# Substitutions in a minibinder against a Pandoraea MarR family regulator

The target was a MarR family transcriptional regulator from Pandoraea.

Target sequence: MAGLTPTQGEILTLLLARGVPMRLGEIAEDAALTSATVSEAVSTLESKDLVEKRRDVNDGRALALRLTARGKTAARKASQWPNFLMTASETLNEKERSQFYRTLLKLVFTMQERGDMPPQRMCLTCTHFEVNARGKGPYYCDYFNATYDDSRLPIDCNAHEEADIATQRKIWKIYSKA

Starting binder: EEEEEEEEEEEIQAHLYLYRFIHYFNRFLEEEGEEVTEEEIRRVALALLTLARFIYHLNKMLERRERRRRRRR

Structure prediction before any mutation:
């Protein structure tokens, strides 16, 4: 039985995770792959009856890709490939995972500020984000009226509204030193 | 019931981003460039972002697992 390339497995896993049909351009953008790479992988997956094209019922000119029944089975198997690292990751306790995430958020913020990736819809750049404001948790969101700790700060929030640079720098000074 | 479904959804997201992280690493090794390019920097940046997204969903998955266990008492 022919195996899947890493790119093919990634596309299957992506389609499974999103749970909705995706256009080729959307897949390419999500996975940070070229359109040519995605098109080639999708053609192979289609020939294996793992994905299929469907017309968008709201836009009859658009074609999107979705998993077939066989594709869902293959995607579930492919998604388990990194279980060796998933299992290892679960040995980290809550404090270790929270600190690790916080460290990664600092790296992400710094790299996007340098222009090394597109801006992310993260709390550190959001007008609704407050530090030390409510006395109970270290962080507060005035859009959701909720307190947060480090492990719960989203990096792709639908309610995100970018703060001005001066505000971001003020928040960063407090966040990075805590 | 609903928390079990929510845990499963977060687990699927965690698997996606972990797979993608390893795949970025493999793509980096396959190129074996002697010179650091803007594209290589971008791929490293995206790998870091992807790792952060993995940890985010792992944290949510494990939080929901813990809440489910407490409610079974």
């Amino acid at each position: 039985m022919a195996g899947l390339t890493p790119t093919q497995g990634e596309i299957l896993t992506l389609l499974l995770a999103r749970g909705v049909p995706m256009r080729l351009g959307e897949i390419a953008e999500d996975a940070a792959l070229t359109s040519a790479t995605v098109s080639e992988a999708v053609s192979t997956l289609e020939s294996k009856d793992l994905v299929e094209k469907r017309r968008d019922v709201n836009d009859g000119r658009a074609l999107a890709l979705r998993l077939t029944a066989r594709g869902k089975t293959a995607a579930r198997k492919a998604s388990q490939w990194p279980n060796f690292l998933m299992t290892a990751s679960e040995t980290l306790n809550e404090k270790e995972r929270s600190q690790f995430y916080r460290t990664l958020l600092k790296l992400v913020f710094t790299m996007q500020e340098r222009g090394d990736m597109p801006p992310q819809r993260m709390c550190l750049t959001c007008t609704h984000f407050e530090v030390n404001a409510r006395g109970k948790g270290p962080y507060y969101c005035d859009y959701f009226n909720a307190t947060y700790d480090d492990s719960r700060l989203p990096i792709d929030c639908n309610a995100h509204e970018e703060a001005d640079i001066a505000t971001q720098r003020k928040i960063w000074k407090i966040y990075s030193k805590a | 019931e609903e928390e079990e479904e929510e845990e499963e959804e977060e687990e699927i997201q965690a698997h996606l981003y972990l797979y993608r992280f390893i795949h970025y690493f493999n793509r980096f090794l396959e190129e074996e460039g002697e010179e650091v390019t803007e594209e290589e920097i971008r791929r490293v940046a995206l790998a870091l972002l992807t790792l952060a997204r993995f940890i985010y969903h792992l944290n949510k998955m494990l939080e929901r697992r813990e809440r489910r266990r407490r409610r079974r008492r």

Structures and outcomes alike were computed, with each effect drawn from a comparison of predicted interfaces rather than from measurement.

## 1. H15->L + A52->S

With H15->L in the binder's first helix and A52->S in its second, predicted affinity decreased. Neither the starting design nor this mutant could be placed reliably on the target, so no contact accounted for the drop.

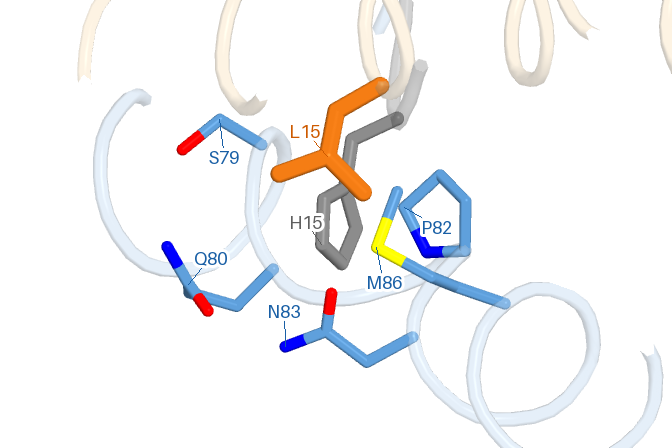
Binder H15->L with target S79, P82, N83 and M86, showing the old side chain in gray, the new one in orange and target residues in blue. The close-ups each come from a single predicted structure, whose polar contacts are dashed; a bond that most other predictions lack is treated as absent in the text.

## 2. Y19->F + I22->E

Y19->F + I22->E left predicted affinity about the same as that of the start. The pair removed a hydroxyl from the binder's first helix and added an acid, but the binding mode remained uncertain.

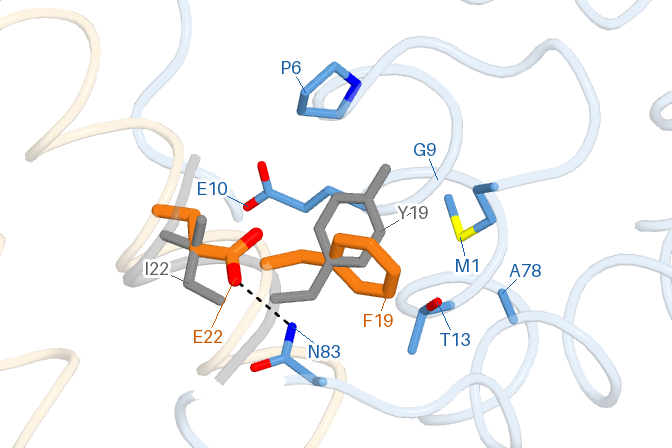
Binder Y19->F + I22->E with target P6, G9, E10 and T13.

## 3. Y17->W + Y19->N

The mutant Y17->W + Y19->N was expected neither to help nor to hurt. One first-helix tyrosine became a larger ring and the other a small amide, with no dependable interface emerging.

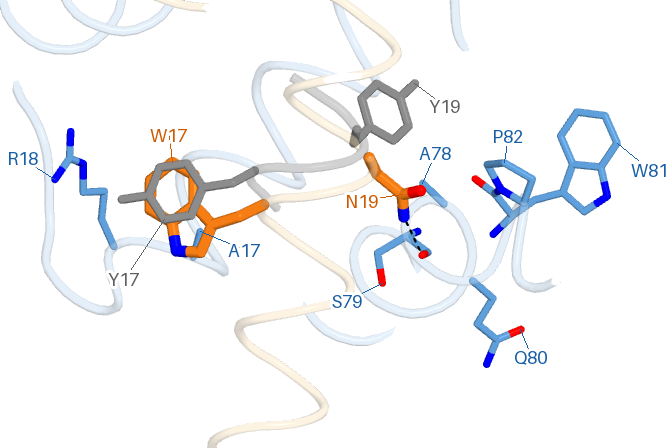
Binder Y17->W + Y19->N with target A17, R18, W81 and P82.

## 4. H15->F + Y19->F

Predicted affinity decreased with H15->F + Y19->F, two phenylalanines a turn apart on the binder's first helix. No reliable complex was available to explain this, although both mutants with a hydrophobic residue at 15 had now fared worse than the start.

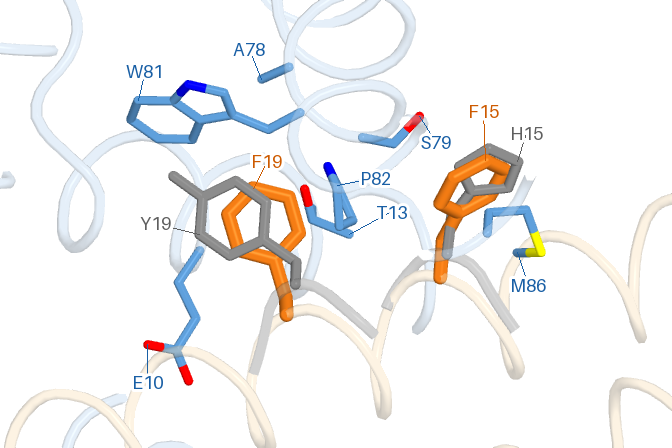
Binder H15->F + Y19->F with target E10, S79, W81 and P82.

## 5. R27->F + L58->K

R27->F + L58->K made no appreciable difference to predicted affinity. The binder's first helix lost a positive charge and its second gained one, while its placement stayed unresolved.

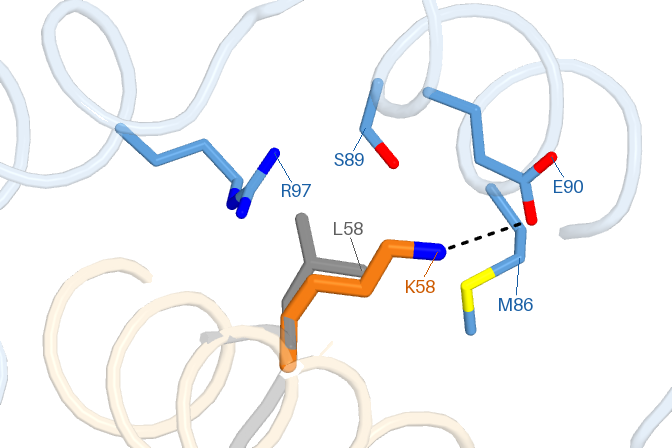
Binder L58->K with target M86, S89, E90 and R97.

## 6. I12->K + A52->V

Predicted affinity held roughly steady under I12->K + A52->V. Neither the first-helix lysine nor the bulkier second-helix residue had contacts that could be trusted, and the start remained the running best.

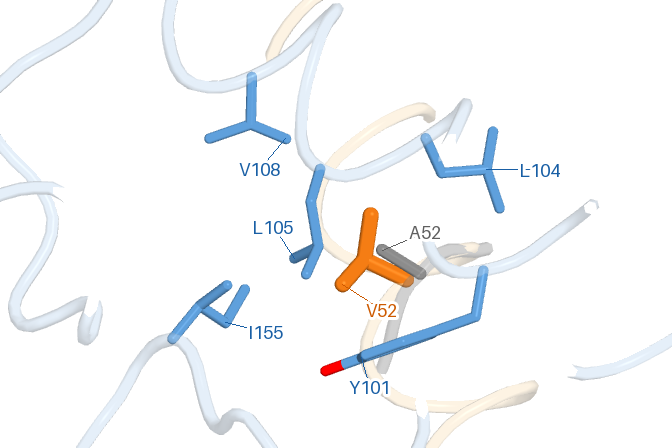
Binder A52->V with target Y101, L104 and V108.

## 7. R53->Y + Y56->H

For R53->Y + Y56->H, both in the binder's second helix, predicted affinity was essentially unchanged. Exchanging a charge for a ring and shrinking a nearby aromatic again gave no well-defined complex.

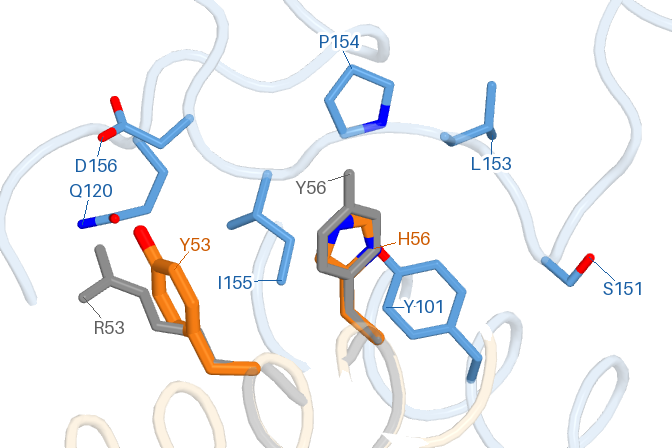
Binder R53->Y + Y56->H with target Y101, Q120, P154 and I155.

## 8. H15->K + K60->R

H15->K + K60->R was expected to help and became the running best. The binder now had a credible position on the target. Its first-helix K15 lay against target S79 and P82 and hydrogen-bonded to the S79 backbone, while its second-helix R60 sat near the similarly charged target R152.

Lysine offers both a nonpolar stem and a hydrogen-bonding tip, which the leucine and phenylalanine tried at 15 could not combine. It therefore seemed the likelier contributor, though neither substitution was tested alone.

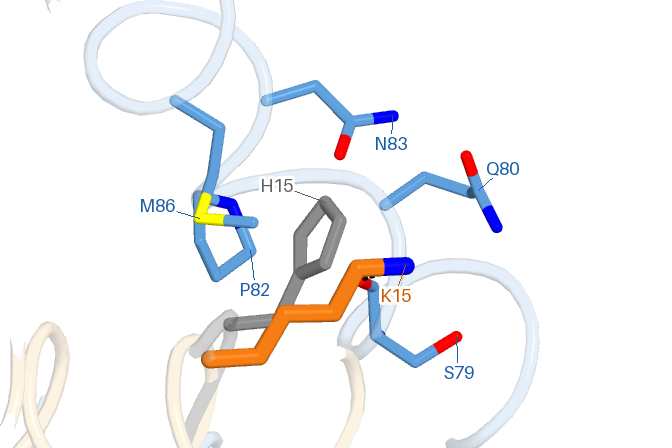
Binder H15->K with target S79, P82, N83 and M86.

## 9. A45->S + L62->K

Predicted affinity decreased when A45->S + L62->K was introduced into the second helix, and the complex became uncertain again. Binder A45 had nestled against target M111, D116 and M117, and binder L62 against target E90 and R97. A hydroxyl beside the methionines or a positive charge beside the arginine could each have been responsible.

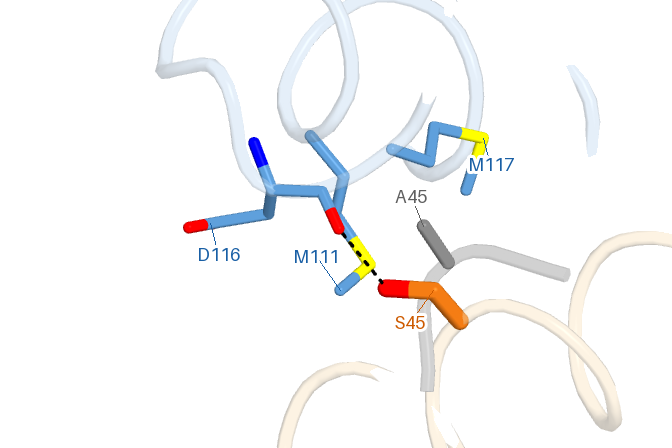
Binder A45->S with target M111, D116 and M117.

## 10. Y19->F + N59->M

Y19->F + N59->M increased predicted affinity, and both substitutions were carried forward. Binder F19 kept the tyrosine's contacts with target P6, G9, E10, W81 and P82, gave up those with A78, including a backbone hydrogen bond, and reached M1 and T13. Binder N59 had hydrogen-bonded to target R97 and touched S151, whereas M59 lay along R97, Y101 and S151.

Both positions traded a hydrogen bond for wider nonpolar contact, a plausible source of the gain. Binder R20 also shifted its backbone hydrogen bond from target D30 to A32. Y19->F had brought no gain in mutants 2 and 4, so any benefit may have needed an established interface.

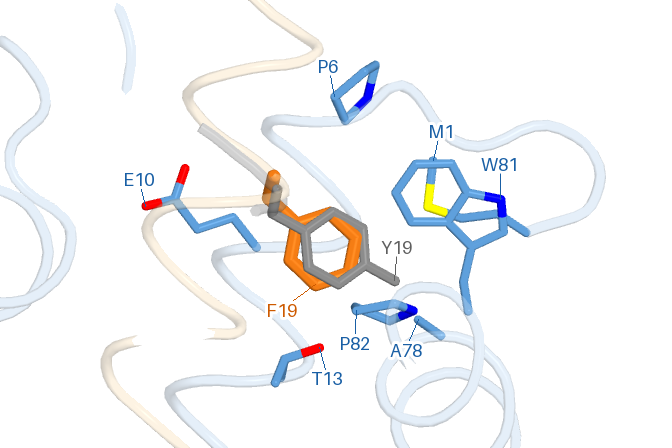
Binder Y19->F with target M1, P6, E10, T13, W81 and P82.

## 11. L16->Q + L18->A

The first-helix pair L16->Q + L18->A was expected to hurt. Binder L16 had touched target E10 and L14, but glutamine retained only E10. Binder L18 had rested on target P82 and L85, which alanine only grazed. Small rearrangements elsewhere apparently did not make up for the lost hydrophobic contact.

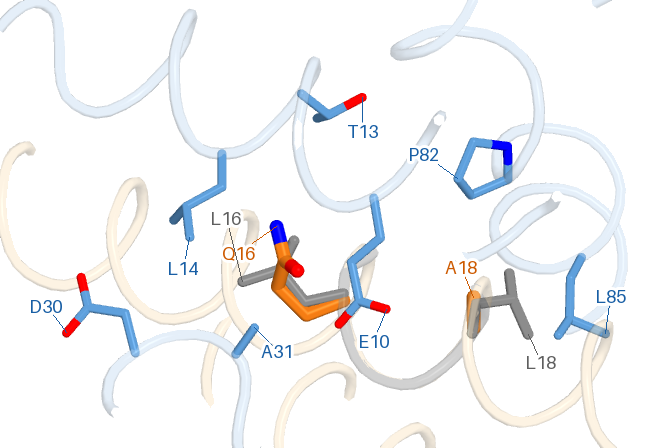
Binder L16->Q + L18->A with target E10, L14, P82 and L85.

## 12. R53->K + I55->M

R53->K + I55->M had little effect on predicted affinity and was not kept. Binder K53 stayed against target I155 but lacked the arginine's hydrogen bond to Q120. At binder position 55, methionine kept target F100 and exchanged Y101 for R97. These conservative second-helix changes were either minor or offset each other.

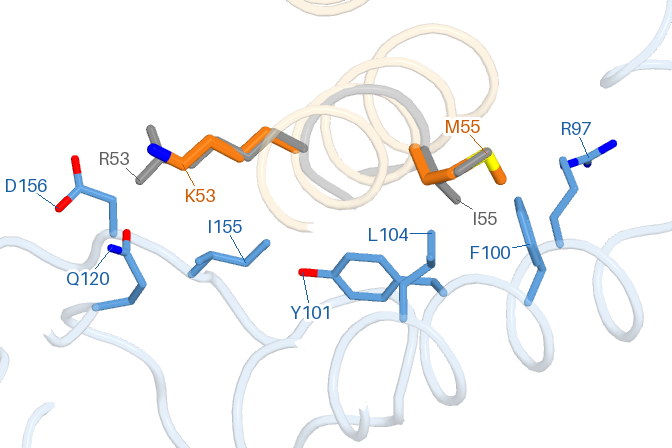
Binder R53->K + I55->M with target R97, F100, Y101, Q120 and I155.

## 13. E40->A + R53->K

With E40->A + R53->K, predicted affinity increased, giving a new running best. Binder position 40 had no persistent target contact before or after, and K53 again kept target I155 while losing the Q120 hydrogen bond. The contacts did not explain the gain. Alanine may have stabilized the second helix, but its effect was not isolated.

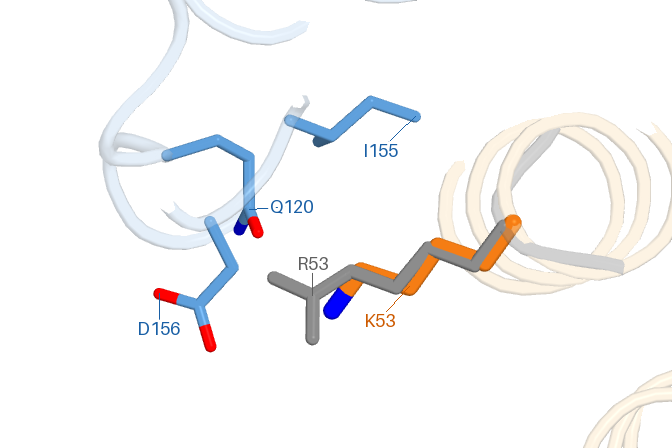
Binder R53->K with target Q120, I155 and D156.

## 14. E9->P + L48->N

E9->P + L48->N caused a large decrease in predicted affinity. Binder E9 had formed a salt bridge with target R18, which proline abolished, probably straining the first helix as well. Binder N48 kept the leucine's contact with target L107, reached M111 and hydrogen-bonded to the L104 backbone, but put a polar amide in hydrophobic surroundings. Binder A14 and L58 also lost target M86, although binder K15 gained it. Either substitution could have dominated.

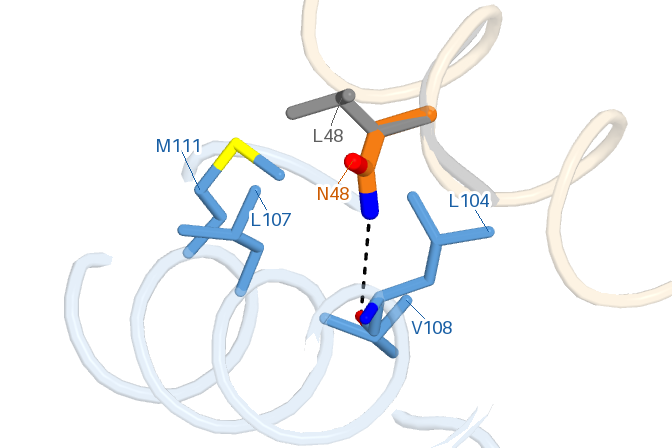
Binder L48->N with target L104, L107, V108 and M111.

## 15. R20->K + I22->E

The first-helix substitutions R20->K + I22->E were expected to help and entered the running best. Binder K20 preserved the arginine's salt bridge to target E10, backbone hydrogen bond to A31 and contact with A32, but lost L33 and the hydrogen bond to A32. Binder E22 lay against target P6 and W81, as isoleucine had, and added a hydrogen bond to W81.

Glutamate can accept a hydrogen bond from the tryptophan ring, which may have contributed, although I22->E had given no gain in the poorly placed mutant 2. Nearby, binder K15 lost its hydrogen bond to target S79 and met M86, while binder L18 replaced F19 against target W81.

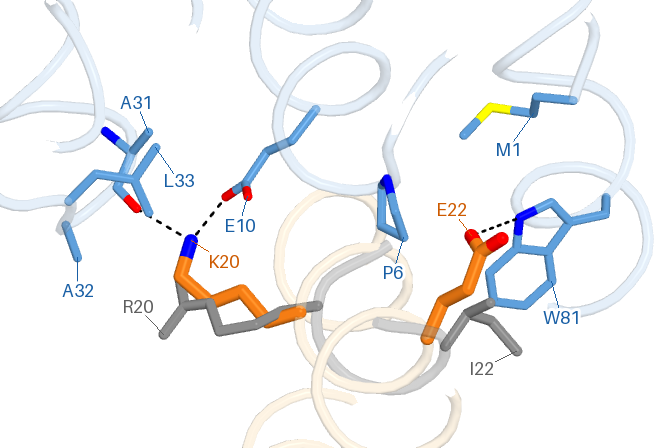
Binder R20->K + I22->E with target P6, E10, A31, A32 and W81.

## 16. I55->M + L58->F

Predicted affinity decreased with I55->M + L58->F. Binder M55 again exchanged target Y101 for R97, and binder F58 added target E90 and R97 to the leucine's contacts with M86 and S89. However, binder L62 lost target E90, and binder E22 lost its hydrogen bond to target W81. Since I55->M had been part of a neutral mutant, crowding by the ring was a reasonable but unproven explanation.

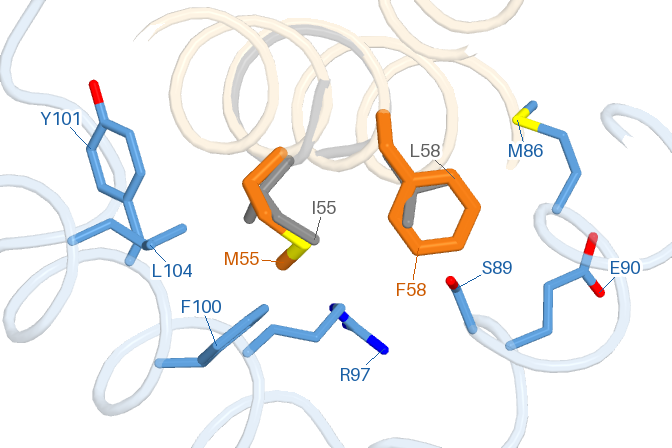
Binder I55->M + L58->F with target M86, E90, R97, F100 and Y101.

## 17. F54->L + Y56->E

F54->L + Y56->E was expected to hurt severely, and the binder could no longer be placed reliably. Binder F54 had covered target M86 and S89, and binder Y56 had lain against target Y101 and P154. Shrinking one second-helix ring and replacing the other with an acid probably removed central packing, though their separate roles were unresolved.

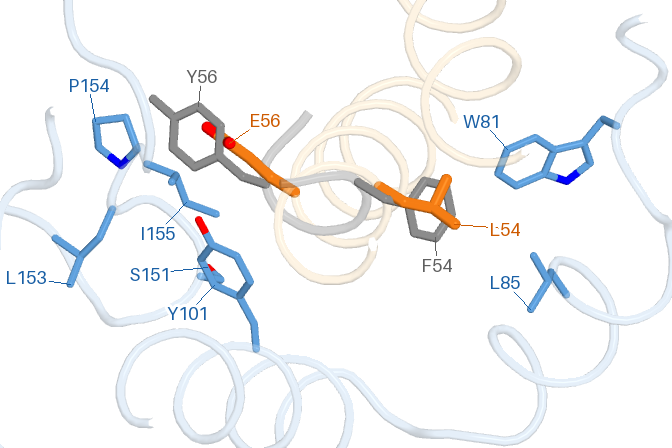
Binder F54->L + Y56->E with target L85, Y101 and P154.

## The overall best and what the predictions favored

Mutant 15 was the overall best, with a confidently modelled interface and far higher predicted affinity than the start. It carried H15->K + Y19->F + R20->K + I22->E + E40->A + R53->K + N59->M + K60->R.

Final binder: EEEEEEEEEEEIQAKLYLFKFEHYFNRFLEEEGEEVTEEAIRRVALALLTLAKFIYHLMRMLERRERRRRRRR

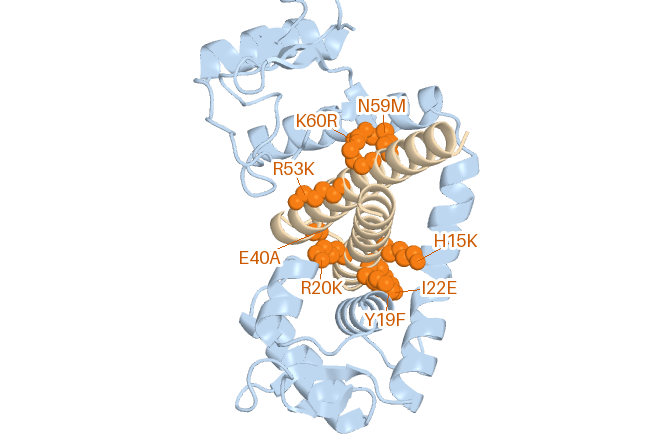
The final complex, with the target in pale blue, the binder in pale orange and side chains that differ from the start as orange spheres.

Because all substitutions came in pairs, preferences at single positions remained inferences. On the binder's first helix, the predictions favored leucines at 16 and 18 against target L14, P82 and L85, and phenylalanine at 19 among target P6, T13 and P82. Around these they favored charged side chains with specific partners: binder E9 with target R18, binder K15 with target N83, binder K20 with target E10, and binder E22 with target W81.

On the second helix, they favored a largely nonpolar face. Binder A45 and L48 met target M111 and L107, binder F54 and L58 met target M86 and S89, and binder I55, Y56 and M59 gathered around target Y101. Binder L62 touched target E90 and R97, beside salt bridges from binder E63 to target R152 and from binder R65 to target E90.

The changes to avoid, judging by the pairs that lowered predicted affinity, were proline at binder position 9, hydrophobic residues at 15, smaller side chains at 18 or 54, extra bulk at 58, and small polar or charged replacements at 16, 45, 48, 56 or 62.